Mutations in a nanobody against a Chryseobacterium T9SS sorting domain protein

The target was a T9SS type A sorting domain-containing protein from Chryseobacterium, possibly a single domain of it: MKSGQKLNIAIKNAKRNLKAEIYDMTGQLLTAARGSVEEINKKVNDRMQNLKTGIYIISIYDEDTSLYQSKIIKE

The starting binder was a nanobody of 118 residues: QVQLQESGGGLVQAGGSLRLSCAASGTIFSLNANGWYRQAPGKERELVAGIIDDDGTSYADSVKSRFTISRDNAKNTVYLQMNSLKPEDTAVYYCAAANLGRGISTYWGQGTQVTVSS

Computed backbone of the complex, before any changes:
């Protein structure tokens, strides 16, 4: 993911109260957000723009069920 | 259990080069990411370079074009080639290896000192 680029997170049949988490490579939680897929996309992209160069994990859950996970290289 | 052994640190004059090595052993079959971090006195540890799935690389802005991370899968070893070294590169450099999957497991080396004199 290059500076200025945005992620497009798509989750089929997603409910309106998802939880998104962003971790760094060391497993440290950097942010957590809740909302619909649209709100999650906005909040995750906003946070990623402010992160330093690095490797990050984005995980999205419906309660305890993992719906999405991506490994993102921020340049 | 994963063990990381770092080597290649030392004292070098500004403008010089060093190559750090990080050899991994143990239950390494699930590891898919490696990183080099550094920590200078009084500063927080920061990512210098990372590699994921052996082809995705990321570099801190302060080291771009000067440092190169690479991986030799046959030797289970990750390297950091550091060129055009500056006094501000002085730090303890730590190797990290991780399983970035369902649960995140991260392992660290002991650190190797790099000192760049002016």
């Amino acid at each position: 993911m290059k500076s200025g680029q945005k992620l497009n997170i798509a989750i089929k049949n997603a409910k309106r109260n998802l939880k998104a988490e962003i971790y760094d490579m060391t497993g440290q939680l950097l942010t957590a957000a809740r909302g619909s897929v649209e709100e999650i996309n906005k909040k995750v992209n906003d946070r990623m723009q402010n992160l330093k160069t690095g490797i990050y994990i984005i995980s999205i859950y419906d309660e305890d069920t993992s719906l999405y996970q991506s490994k993102i290289i921020k340049e | 259990q994963v063990q990381l052994q770092e080597s290649g640190g030392g004292l070098v004059q500004a403008g010089g080069s060093l190559r750090l090595s990080c050899a991994a052993s143990g239950t390494i079959f699930s590891l898919n990411a490696n990183g080099w971090y550094r920590q200078a006195p009084g500063k927080e540890r920061e990512l210098v370079a990372g590699i994921i799935d052996d082809d995705g690389t990321s570099y801190a802005d302060s080291v771009k074009s000067r440092f190169t991370i690479s991986r030799d899968n046959a030797k289970n070893t990750v390297y950091l080639q550091m060129n055009s070294l500056k006094p501000e590169d002085t730090a303890v450099y730590y190797c990290a290896a991780a399983n970035l999957g369902r649960g995140i497991s991260t392992y660290w080396g002991q650190g190797t000192q790099v000192t760049v004199s002016s």

Residues are numbered sequentially along each chain, not by an antibody scheme. All structures and effects on binding described here were computed, and none was measured.

The site comprised target strand residues, including Y23, I55, I57, Y61, Q69, K71 and I73, and loop residues, including M25, T26 and G27. Initially, the binder's CDR2 lay against target I55, K71 and I73, while CDR3 reached Y23, I57, Q69 and the M25 loop. Each round was compared with the baseline, the best design up to then.

1. L to V at position 100, in CDR3, was computed to be neutral, and the baseline stayed. L100 had packed against target M25, I57 and K71, whereas the shorter valine met I57 and Q69. Keeping a nonpolar group on I57 may have been enough.

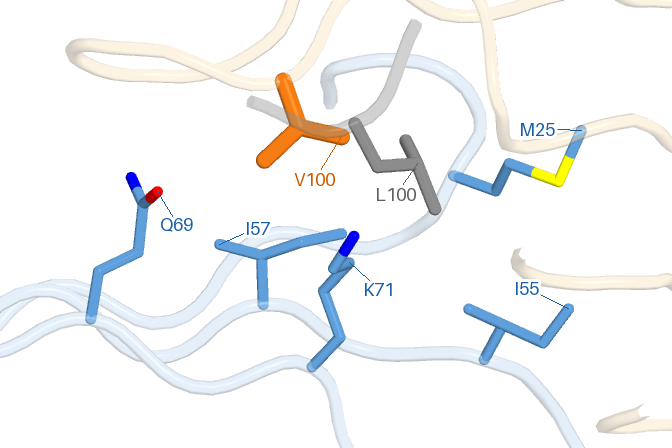
L to V at position 100 is shown near target M25, I57, Q69 and K71, with the old side chain gray, the new one orange and target residues blue. Throughout, dashed lines are the polar contacts of just the one model drawn; only those that persist from model to model count as bonds in the text.

2. I to T at position 52, in CDR2, was superior by the score and became the baseline. Threonine kept isoleucine's contacts with target I55, K71 and I73, and its smaller, more polar side chain may have suited the lysine's surroundings. Binder A33 took up contact with target M25 as binder A98 and L100 lost it, suggesting a small shift in seating.

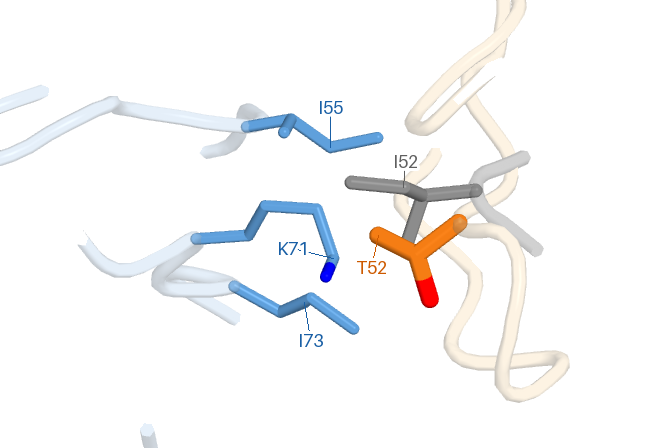
I to T at position 52 is shown with target I55, K71 and I73.

3. This round combined N to G at position 34, G to T at 50, D to L at 53 and S to N at 58. The result was computed to be strongly unfavorable, and no reliable complex emerged. Binder D53 had formed a salt bridge with target K71, which leucine cannot do, but any of the mutations could have contributed.

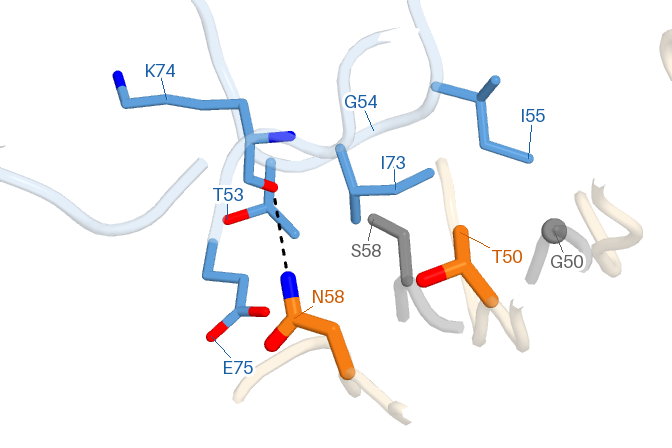
S to N at position 58 and G to T at 50 are shown with target G54, I55 and I73.

4. N to L at position 32, in CDR1, with L to F at 100, was about level by the score and was not kept. L32 packed against target I57 and K71, where asparagine had only grazed K71. F100 retained target I57 and Q69 but exchanged K71 for S70. The extra nonpolar surface brought no net predicted benefit.

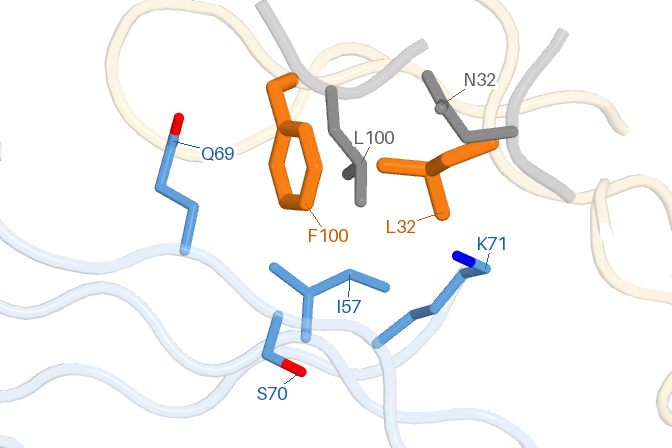
L to F at position 100 and N to L at 32 are shown with target I57, Q69, S70 and K71.

5. A to S at position 33, G to A at 35, A to E at 96 and L to F at 100 together were far inferior by the score. The binder could not be placed with confidence. Phenylalanine had been tolerated in round 4, so suspicion fell on the other mutations, which added polarity, bulk or charge beside the nonpolar target M25.

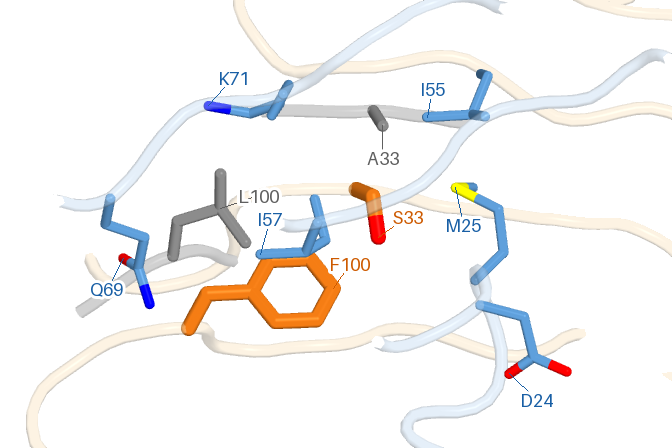
L to F at position 100 and A to S at 33 are shown with target M25, I55, I57 and K71.

6. G to A at position 35, paired with S to K at 58, was computed to be strongly unfavorable, again without a dependable binding mode. Binder G35 had lain close to target M25, and binder S58 had hydrogen-bonded to the backbone of target G54. Alanine at 35 was shared with round 5, hinting at little room there, although it was never tried alone.

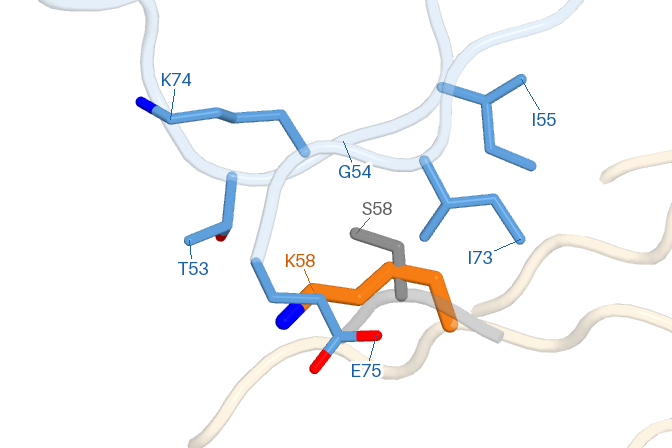
S to K at position 58 is shown with target T53, G54, I55 and K74.

7. A to I at position 33, in CDR1, was computed to be favorable and was carried forward. Alanine had reached only target M25, while isoleucine also packed against I55, I57 and K71. Its branched hydrocarbon apparently filled the space among these side chains, linking the target's loop to its strands.

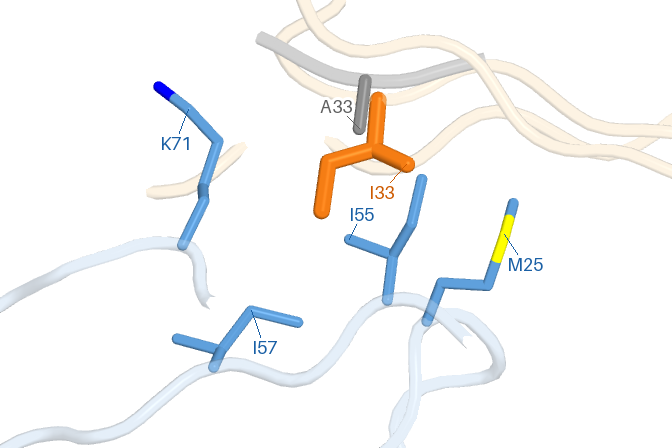
A to I at position 33 is shown with target M25, I55, I57 and K71.

8. I to L at position 51, in CDR2, made essentially no difference to the score, so isoleucine remained. Both isomers merely brushed target I55, which probably left their shapes little to influence.

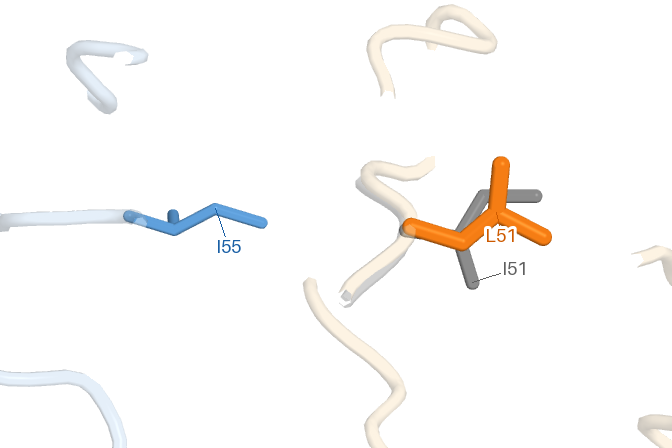
I to L at position 51 is shown with target I55.

9. A to V at position 98 and G to P at 103, both in CDR3, gave a design superior by the score, and both entered the baseline. Valine packed against target M25, which alanine had only skimmed. Neither residue at 103 held a steady contact, though proline may have stiffened the loop. Binder R102 gained contact with target Y61 and a hydrogen bond to the E63 backbone, while binder S58 lost its hydrogen bond. Credit could not be divided between the mutations.

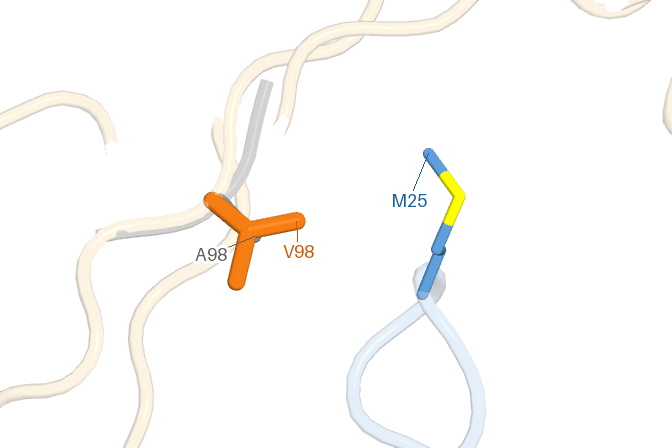
A to V at position 98 is shown with target M25.

10. D to N at position 53, V to M at 98, L to W at 100 and T to D at 106 were jointly computed to be strongly unfavorable. No trustworthy complex was obtained. The set removed the charge paired with target K71, enlarged two packed side chains and replaced the threonine hydrogen-bonded to the target M25 backbone. Each was a plausible cause.

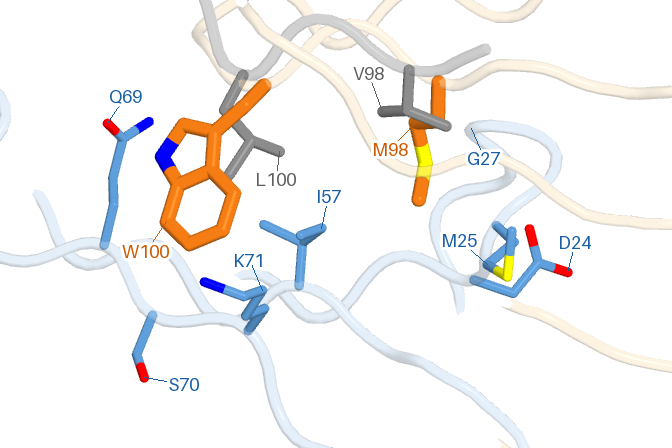
L to W at position 100 and V to M at 98 are shown with target M25, I57, Q69 and K71.

11. S to Y at position 58, with R to Y at 102, was computed to be neutral and was not adopted. Y58 kept serine's contacts with target G54 and I55, added I73 and hydrogen-bonded to target T53. Y102 stayed on target Y61 but lacked arginine's bond to the E63 backbone, and binder T52 lost target I55. Gains and losses may have cancelled.

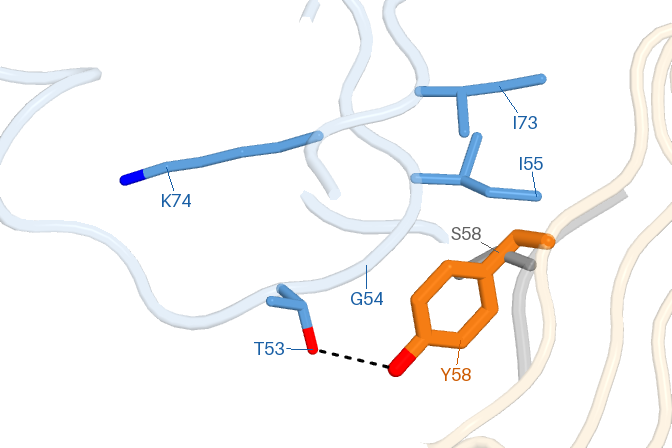
S to Y at position 58 is shown with target T53, G54, I55 and I73.

12. The design with N to H at position 34 and L to Y at 100 was inferior by the score. Histidine, like asparagine, scarcely met target M25. Tyrosine packed against target I57, Q69 and S70 and hydrogen-bonded to the K71 backbone, and binder D54 gained a salt bridge to target K71. Binder L47 lost target M25, but the contacts did not clearly explain the decline.

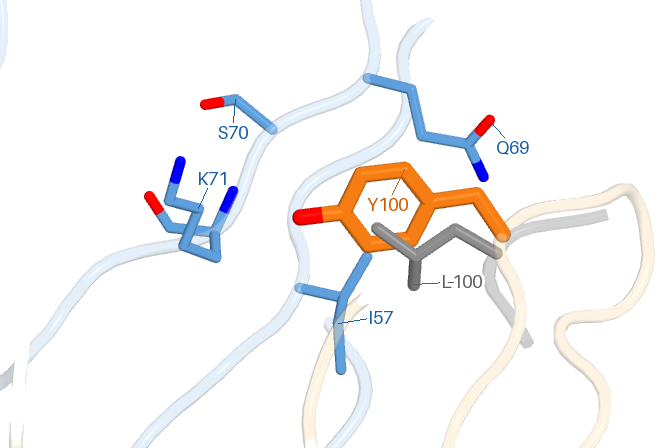
L to Y at position 100 is shown with target I57, Q69, S70 and K71.

13. I to P at position 33, with L to D at 100, was far inferior by the score. Proline kept none of isoleucine's steady contacts, while D100 formed a salt bridge with target K71 and a backbone hydrogen bond to Q69. These polar bonds apparently could not offset the lost packing at 33 or the cost of a charge beside target I57.

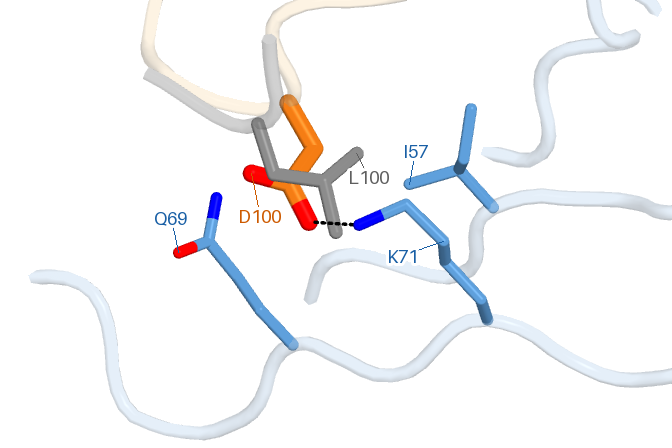
L to D at position 100 is shown with target I57, Q69 and K71.

14. I to L at position 33, G to P at 50, S to T at 58 and T to S at 106 were computed to be strongly unfavorable as a set. L33 kept isoleucine's partners, and P50 packed against target M25 and I55. T58 moved from target G54 and I55 to I73, and S106 bonded to the backbone of target T26 instead of M25. Binder L47 lost target M25. Proline may have strained CDR2, but the contacts left so large a decline unexplained.

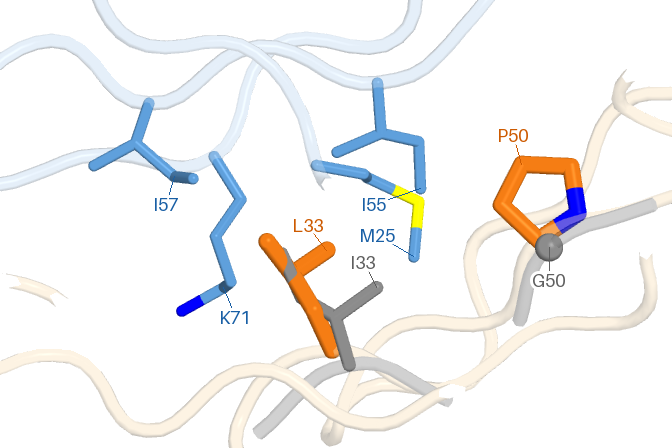
I to L at position 33 and G to P at 50 are shown with target M25, I55, I57 and K71.

15. N to D at position 32, N to M at 34, S to A at 58 and S to T at 105 were together computed to be favorable, and all joined the baseline. D32 and M34 remained marginal to target K71 and M25 respectively, and T105 had no steady contact. A58 kept target G54 but released I55. Binder T106 gained a hydrogen bond to the target G27 backbone, while binder R102 lost its bond to E63. Added negative charge near target K71 may have helped, though no mutation was isolated.

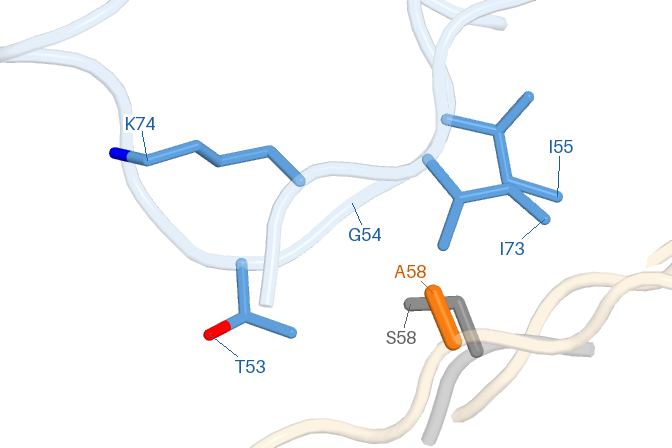
S to A at position 58 is shown with target T53, G54, I55 and I73.

16. I to R at position 33 was far inferior by the score and yielded no convincing complex. Arginine put a long, positive side chain where isoleucine had packed among target M25, I55, I57 and K71. Burial of that charge and repulsion from the lysine were likely penalties.

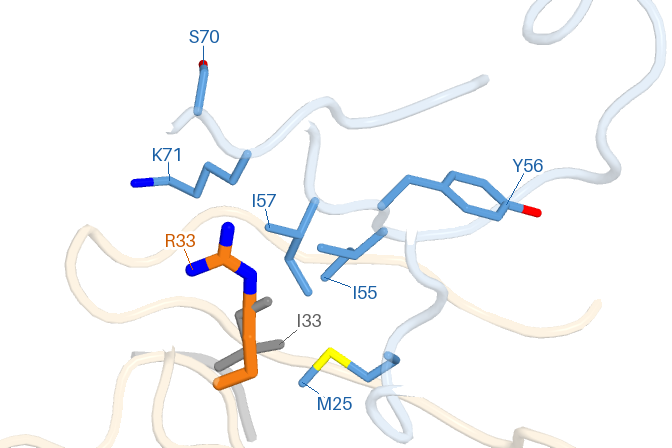
I to R at position 33 is shown with target M25, I55, I57 and K71.

The best design came from round 15 and carried D32, I33, M34, T52, A58, V98, P103 and T105. It was far superior to the start by the score, with a confidently predicted interface: QVQLQESGGGLVQAGGSLRLSCAASGTIFSLDIMGWYRQAPGKERELVAGITDDDGTAYADSVKSRFTISRDNAKNTVYLQMNSLKPEDTAVYYCAAVNLGRPITTYWGQGTQVTVSS

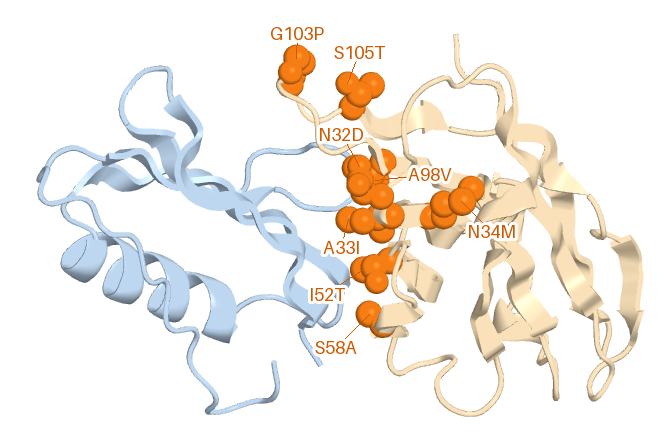
The whole final complex is shown with the target pale blue, the binder pale orange and side chains that differ from the start as orange spheres.

The predictions favored nonpolar cover for target M25, I55 and I57. Binder I33 spanned all three, with Y37, L47 and V98 also on M25, and L100 and I104 on I57. Isoleucine at 33 and threonine at 52 were the only gains isolated by single mutations. Around this core, the favored design paired binder D53 with target K71, laid binder R102 against target Y61, and held the target's M25 loop through hydrogen bonds from binder T106 and packing by W108. Position 100 tolerated valine or phenylalanine without improvement. The predictions argued most directly against arginine at 33. Less certainly, since the mutations came in groups, they disfavored serine or proline at 33, replacing the glycines at 35 and 50, removing the charge at 53, and putting tyrosine, tryptophan or aspartate at 100.